# A nanobody against a Cytophagales SPOR domain-containing protein

The surface covered by the starting nanobody had two characters: a patch of ring side chains, and beside it a helix face bearing exposed glutamates. The target was a SPOR domain-containing protein from a Cytophagales bacterium, possibly a single domain of it. Every structure and binding effect described here was computed, and none was measured.

Target sequence: MPTTTGYEYQRGGHPFELRTGHHVVVAVFATYEGAERYTARLNYNGYPAAKFGYLSVREQYYVYISYSADDVGQARTERDRVRRINRDQFSKAWVLSVVDRE

Starting nanobody: QVKLEESGGGLVQAGRSLRLSCAASEHLSRFGAVGWFRQAPGKERESVAVIFISSGRLSYADSVKGRFTISRDNAKKTLYLQMNSLKPEDTAVYYCAAFESGSKFKVSWGQGTQVTVSS

Predicted structure:
Amino acid sequence: MPTTTGYEYQRGGHPFELRTGHHVVVAVFATYEGAERYTARLNYNGYPAAKFGYLSVREQYYVYISYSADDVGQARTERDRVRRINRDQFSKAWVLSVVDRE
Amino acid sequence: QVKLEESGGGLVQAGRSLRLSCAASEHLSRFGAVGWFRQAPGKERESVAVIFISSGRLSYADSVKGRFTISRDNAKKTLYLQMNSLKPEDTAVYYCAAFESGSKFKVSWGQGTQVTVSS
Repeated sequence: MPTTTGYEYQRGGHPFELRTGHHVVVAVFATYEGAERYTARLNYNGYPAAKFGYLSVREQYYVYISYSADDVGQARTERDRVRRINRDQFSKAWVLSVVDRE
Repeated sequence: QVKLEESGGGLVQAGRSLRLSCAASEHLSRFGAVGWFRQAPGKERESVAVIFISSGRLSYADSVKGRFTISRDNAKKTLYLQMNSLKPEDTAVYYCAAFESGSKFKVSWGQGTQVTVSS
């Protein structure tokens, strides 16, 4: 059974709020505009699936290159892969898990 | 306070198209982002399509990519959503939103327009 990692919270209805599931996070920003620009750079530079989202408990925007709704193992595998192939930028990539409180 | 007014919703058969409009009381170029969101019964409001103004980039929900197109007419202060190949799952109230730039998050919403897609 995969273990839950990350934050447990009730989603607060923020327009850019992260979905439930597992995100391979590569950067964190205080504004949606900063997160969007970094995401755009990633989209252009080999990570077309990169997106960003908001986490209410931290009041910050998280840029992620991979998302898995149900499979934390897939997220951890992708985290480890990008840490290896892009160490200069992603050596500190990590998995953020967002779950429903109930 | 910007005022946003959606129009163009209605009842349509699956496979057909609709075009939504959002008339703004201010120029769209003053915002950090503008976009369309939707809320289906019993679900949370979700992002559909967003224009990030200073970068010019577009973002779409995965479920609408290839079918929906966001656009704007700055002279008319109007945001559009072209919705093609509509599915029953697209049934929702559609909201226009305008997002202020800067470190403090602020969003203005329209009143919403109902889109109902029948099979």

Residues are numbered sequentially along each chain, not by an antibody scheme. On the target, the ring patch comprised H14, P15 and F16 from a loop, Y32 from the helix and F52 from a strand. The same helix presented E33, E36, R37, A40 and N43. All swaps were in the binder, and each variant was built on, and compared with, the best design so far.

## CDR1 beside target Y32

A33I rendered the binder far less potent at binding the target in the prediction. The CDR1 alanine had rested against target Y32, and with isoleucine the complex could not be modelled reliably. A branched side chain probably needed more room than this spot offered.

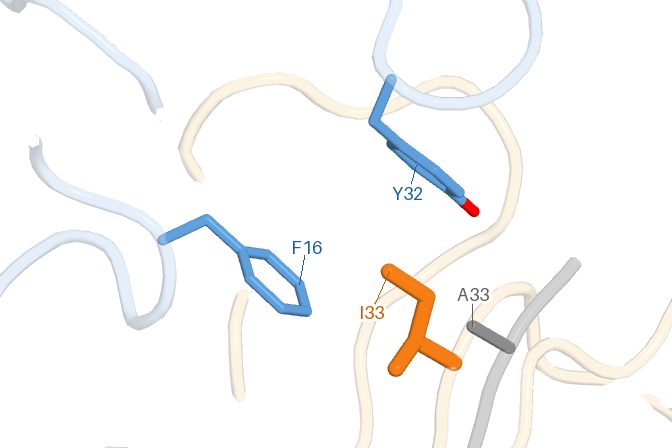
A33I beside target F16 and Y32, with the old side chain in gray, the new one in orange and target residues in blue. Only one of the repeated predictions is pictured each time, with dashes for its possible hydrogen bonds; the text counts only contacts that most of the models share.

With mutant G32I, predicted binding was greatly diminished. This CDR1 glycine had only grazed target Y32 and E33, yet its replacement left no trustworthy placement for the binder. Isoleucine may have crowded the helix or disturbed a loop shape that relied on glycine.

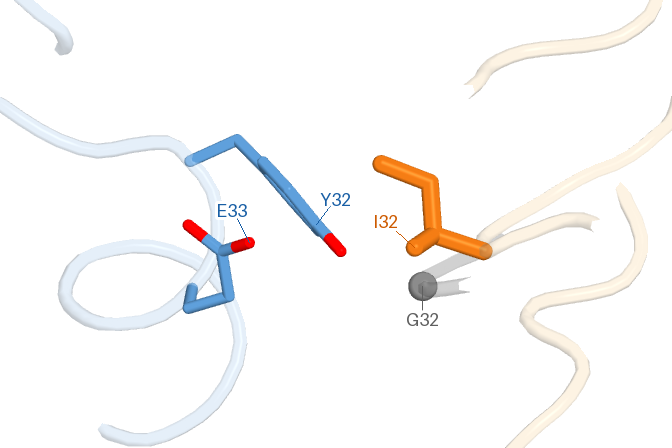
G32I with target Y32 and E33.

## CDR2 and CDR3 along the target helix

I'd call S55N/R57G a heavy loser for predicted binding. In CDR2, S55 had hydrogen-bonded to target E36, while R57 formed a salt bridge with E36, lay against A40 and hydrogen-bonded to N43. The variant's position on the target was uncertain. Glycine could supply none of the arginine's side-chain contacts, though the asparagine may also have contributed.

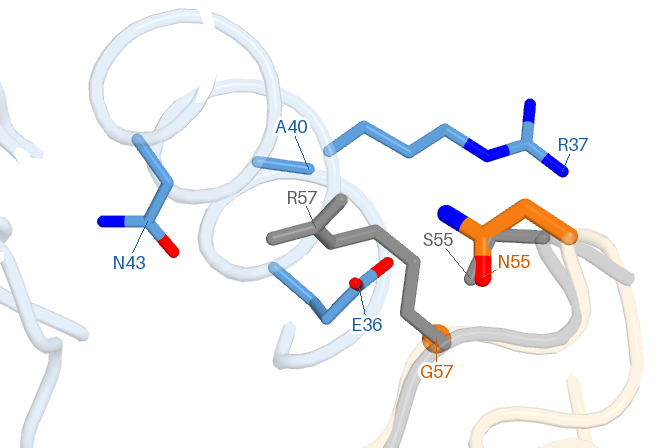
S55N/R57G laid onto the earlier design's pose, near target E36, R37, A40 and N43.

F99L/S101D made the binder a far less potent partner in the model. In CDR3, F99 had nestled against target P15, F16 and Y32, with a backbone hydrogen bond to Y32, and S101 had hydrogen-bonded to target E33. No dependable arrangement emerged. Either losing the ring or placing an acid beside a glutamate could have been responsible.

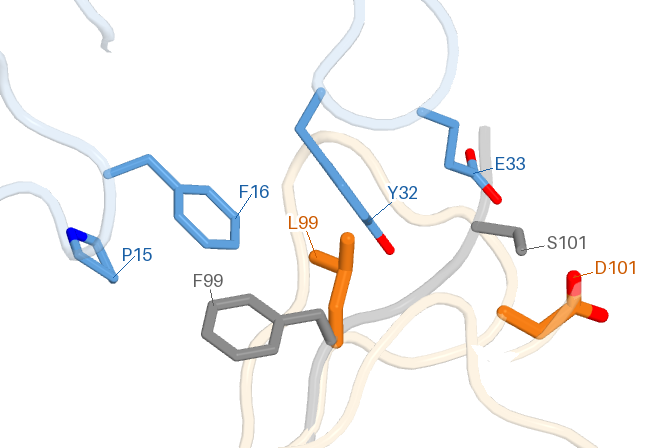
F99L/S101D overlaid on the earlier pose, with target P15, F16, Y32 and E33.

For mutant F99V, computed binding was plainly diminished. Valine kept the contacts with target P15, F16 and Y32, including the backbone hydrogen bond, and framework E44 gained hydrogen bonds to target T20. However, binder F105 lost touch with target F16. The smaller side chain probably filled the patch less well and gave its neighbour less support.

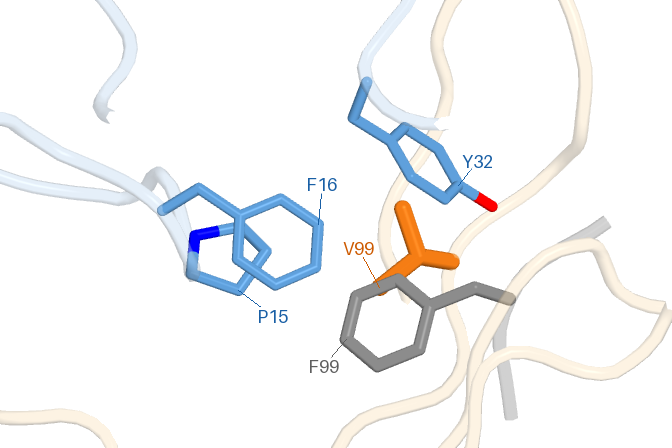
F99V among target P15, F16 and Y32.

I'd call S54G neutral for predicted binding. The CDR2 serine had merely brushed target R37, and glycine made no lasting contact, so there was apparently little to lose. The swap was not carried forward.

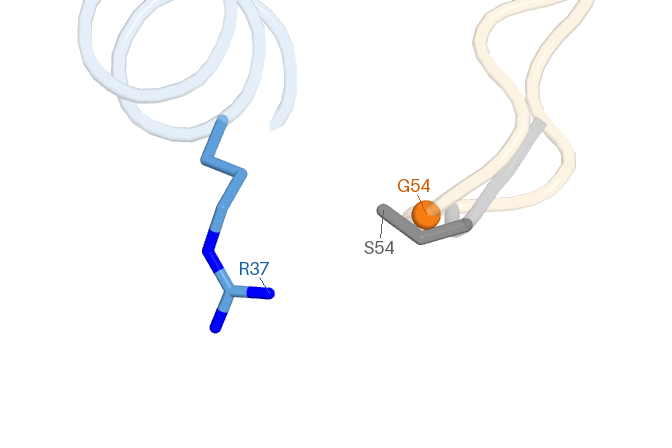
S54G near target R37.

S54L/F105P left the binder far less potent by prediction. Leucine gave up the serine's faint contact with target R37 and found no stable replacement. In CDR3, F105 had lain against target H14, P15, F16 and Y32, whereas proline only skimmed H14 and Y61. The binder shifted, and its G102 lost a backbone hydrogen bond to target E33. The missing ring seemed the likelier cause, although neither swap was tested alone.

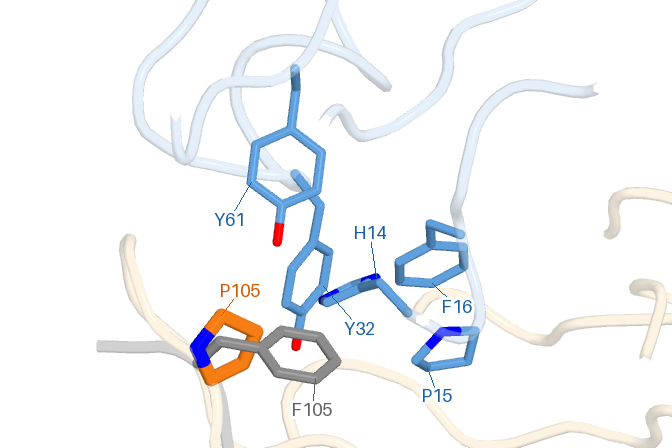
F105P with target H14, P15, F16, Y32 and Y61.

In mutant F52V/V107L, modelled binding fell steeply. The binder's F52, in CDR2, had spanned target F16, Y32, E36 and F52, while V107 in CDR3 had hardly reached target P15. The variant could not be placed with confidence. Valine was probably too short to link the ring patch to the helix, but the leucine's share remained unknown.

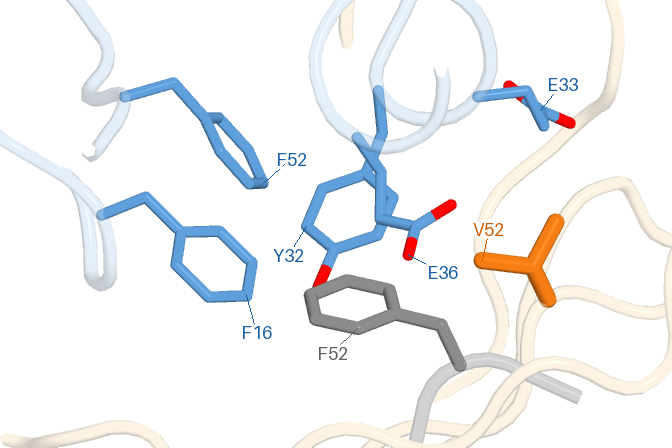
F52V facing target F16, Y32, E33, E36 and F52.

I'd count S55K as a large loss for predicted binding. The serine had hydrogen-bonded to target E36, and lysine yielded no credible complex despite offering the complementary charge. The site may have required a short hydrogen-bond donor, with the long cation poorly accommodated near binder R57 and target R37.

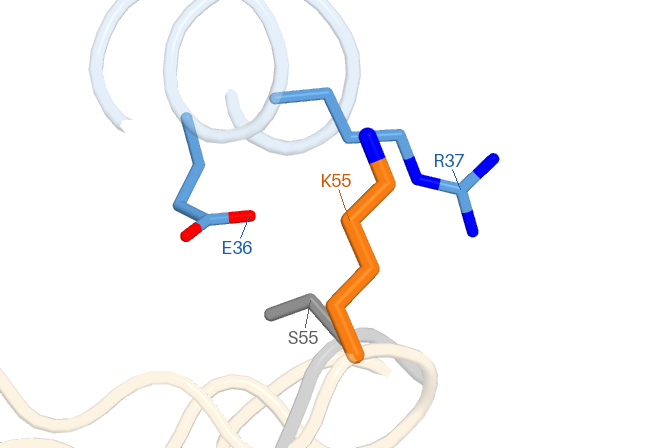
S55K laid onto the earlier pose, beside target E36 and R37.

S101A/G102P rendered the binder much less potent in the calculation. Both CDR3 residues had hydrogen-bonded to target E33, the glycine through its backbone, and the variant's binding mode was unresolved. Alanine lacks a hydroxyl, while proline lacks a backbone NH and constrains the loop, so either could have loosened the hold on E33.

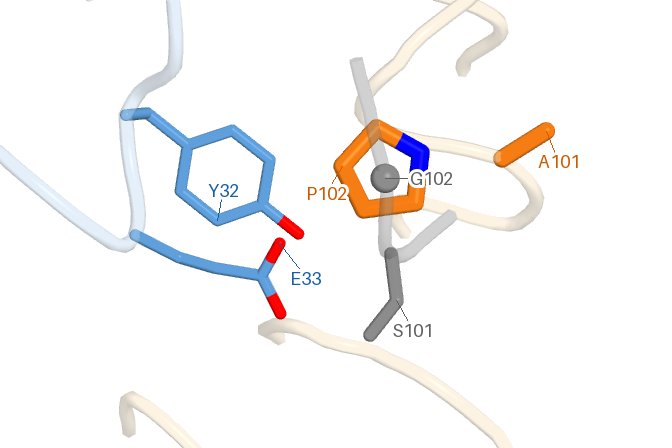
S101A/G102P overlaid on the earlier pose, with target Y32 and E33.

With mutant R57E/E100V, expected binding was sharply diminished. R57 had paired with target E36 and reached A40 and N43, and E100 in CDR3 had made a backbone hydrogen bond to target Y32. No reliable complex was obtained. Reversing the charge beside E36 plausibly turned attraction into repulsion, though valine could also have reshaped CDR3.

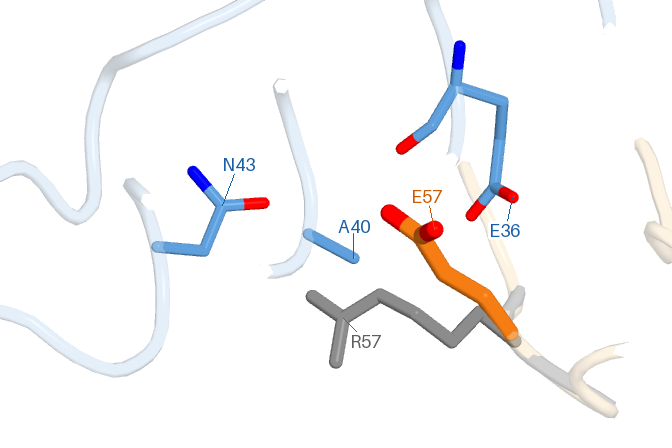
R57E laid onto the earlier pose, near target E36, A40 and N43.

## The ring patch and its polar rim

I'd call F99W a major loser for predicted binding. Phenylalanine had fitted among target P15, F16 and Y32, but with tryptophan the binder had no convincing placement. Since valine had also fared worse, the site appeared selective for size and shape, and a larger aromatic was no substitute.

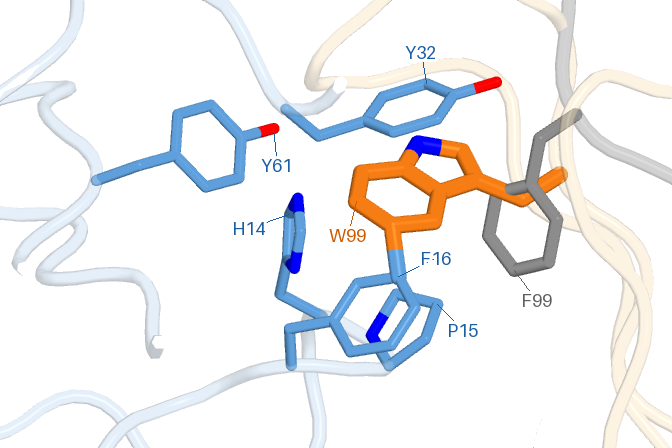
F99W amid target H14, P15, F16, Y32 and Y61.

S101G/G102A made the modelled binder far less potent. The original pair had made two hydrogen bonds to target E33, and the variant's docking was too uncertain to read. Removing the hydroxyl may have cost one bond, and even an added methyl may have strained a turn suited to glycine. The two effects could not be separated.

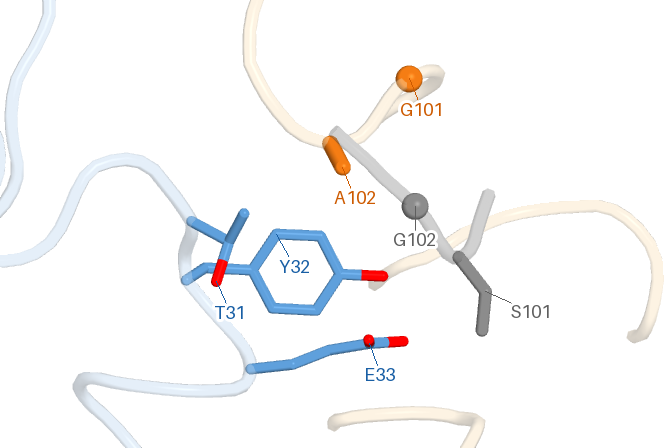
S101G/G102A with target T31, Y32 and E33.

For mutant R57L/S101W, predicted binding dropped a long way. The arginine had engaged target E36 and N43 and the serine target E33, and no well-supported complex remained. Both swaps put bulky, largely nonpolar groups opposite the helix's glutamates, which probably deprived those charges of partners.

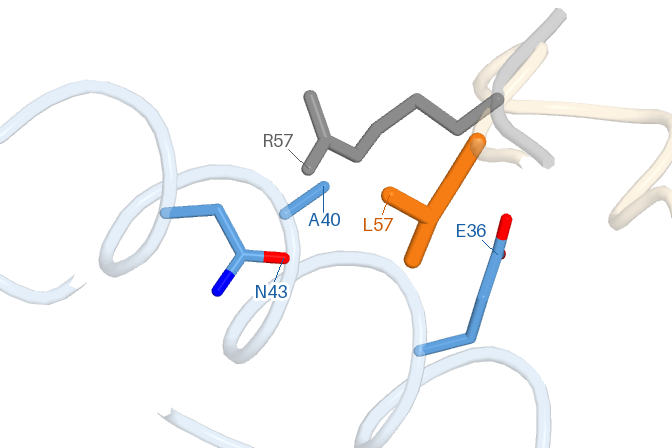
R57L near target E36, A40 and N43.

I'd rate F52G a severe loser for computed binding. The binder's ring had contacted target F16, Y32, E36 and F52, and without it the model found no dependable fit. As a lone swap, this showed that the position mattered in itself, most likely by filling the space between those residues.

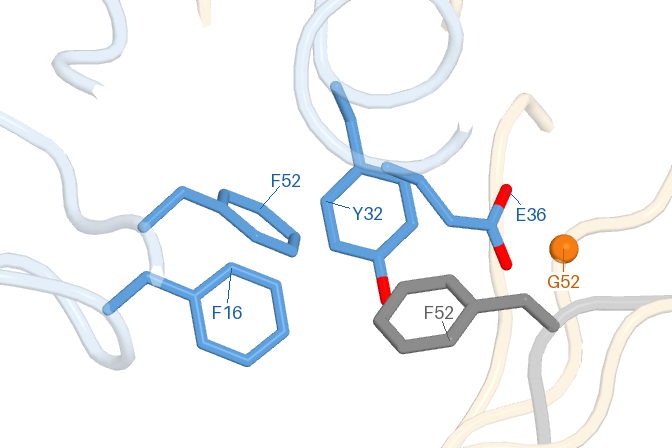
F52G opposite target F16, Y32, E36 and F52.

F52M/F99E rendered the binder far less potent in the prediction. The two phenylalanines had shared target F16 and Y32, and the variant's orientation could not be established. Methionine stayed hydrophobic but lacked a flat face, while glutamate brought charge into a nonpolar patch. Either may have been costly.

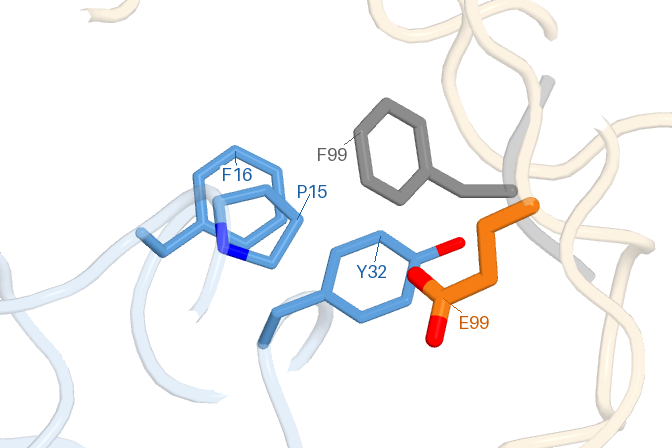
F99E overlaid on the earlier pose, among target P15, F16 and Y32.

In mutant F52R, modelled binding was greatly diminished, again without a trustworthy complex. Arginine might in principle have paired with target E36, but the phenylalanine had also touched target F16, Y32 and F52. A flexible, charged side chain presumably suited those rings poorly. The starting nanobody was still the best design so far.

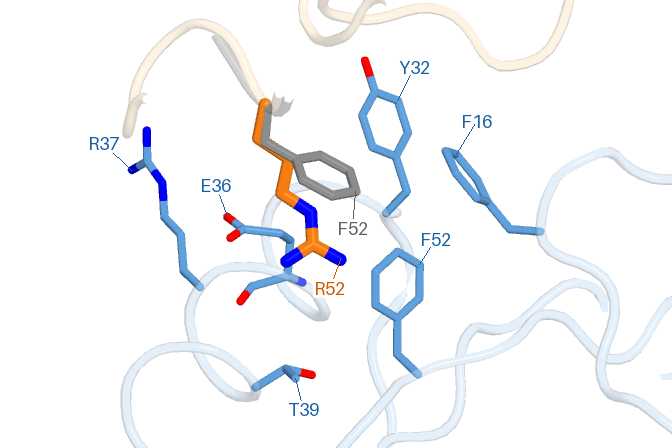
F52R laid onto the earlier pose, with target F16, Y32, E36, R37, T39 and F52.

## The CDR2 tip and the CDR3 flank

I'd call I53F a clear winner for predicted binding. Neither isoleucine nor phenylalanine at this CDR2 position held a lasting contact with the target, but neighbouring S54 now leaned against target E33. The ring may have adjusted the loop's shape, though the contacts did little to explain the gain. I53F was carried forward.

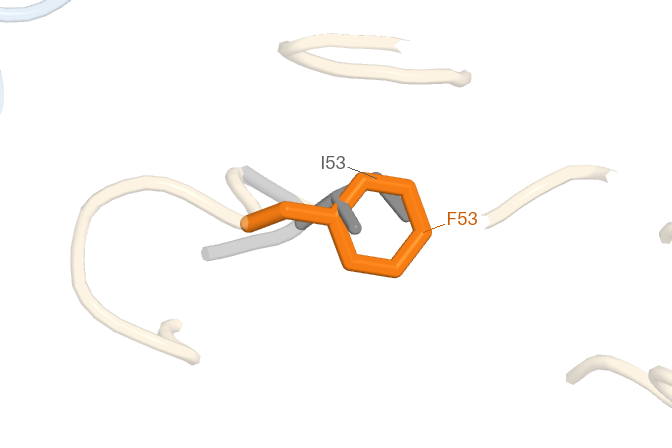
I53F, with no target residue close enough to be drawn.

S54L/K106Y, added to the I53F design, rendered the binder plainly more potent in the prediction. S54 had touched target E33 and hydrogen-bonded to E36. Leucine gave up that bond but lay along E33, E36 and R37, whose side-chain stems offer nonpolar surface. In CDR3, K106 had found no steady partner, whereas tyrosine settled against target G6 and Y7.

The binder also shifted. Its G32 gained a backbone hydrogen bond to target Y32, and framework F37 and E44 reached target F16 and R19, respectively. Meanwhile, the backbone hydrogen bonds from F99 and E100 to target Y32, and from G102 to target E33, disappeared. Broader surface contact may have outweighed those losses. Both swaps were kept, but neither could claim the credit alone, and S54L had earlier fared badly alongside F105P.

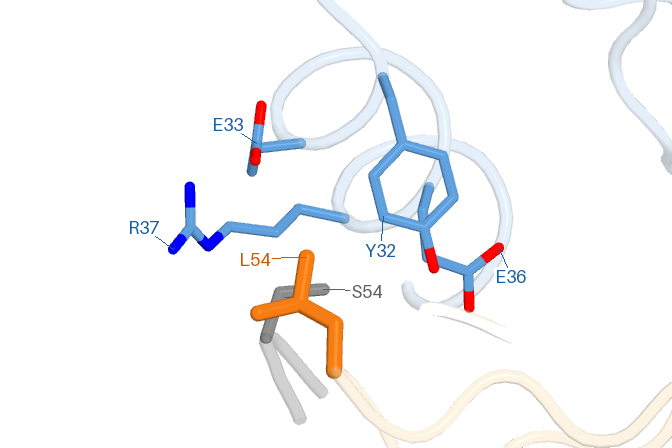
S54L with target Y32, E33, E36 and R37.

## The interface as a whole

The best design overall was I53F/S54L/K106Y. Its predicted binding was far better than that of the starting nanobody, and its interface was modelled with confidence.

Final nanobody: QVKLEESGGGLVQAGRSLRLSCAASEHLSRFGAVGWFRQAPGKERESVAVIFFLSGRLSYADSVKGRFTISRDNAKKTLYLQMNSLKPEDTAVYYCAAFESGSKFYVSWGQGTQVTVSS

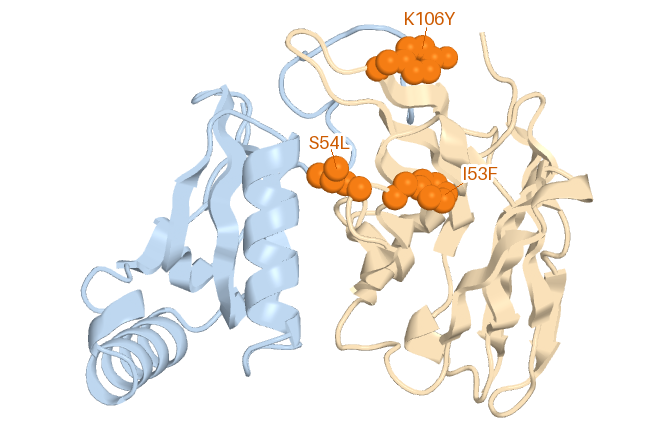
The whole final complex, with the target in pale blue, the binder in pale orange and the side chains that differ from the start as orange spheres.

The predictions favored phenylalanine at binder positions 52 and 99, against the ring patch around target F16 and Y32. Binder F105 also appeared worth keeping, though it was only replaced in a pair. Along the helix they favored a short donor, serine, at position 55 for target E36. They were also consistent with keeping R57 for target E36 and N43, and S101 with its neighbour G102 near target E33, although the evidence for those came from paired swaps.

The room for predicted improvement lay at the edges: phenylalanine at binder position 53, then leucine at 54 together with tyrosine at 106. In that design CDR3 ran along the target's N-terminal loop, with binder F105 and V107 making backbone hydrogen bonds to target E8 and G6.

The predictions argued against bulk at binder positions 32 and 33, lysine at 55, shrinking or charging 52, and shrinking or enlarging 99. Less certainly, they disfavored acids or large nonpolar groups at 57 and 101, and proline at 102 or 105. Overall, they favored closely fitted rings over the target's ring patch, polar partners for its two glutamates, and added contact around the rim.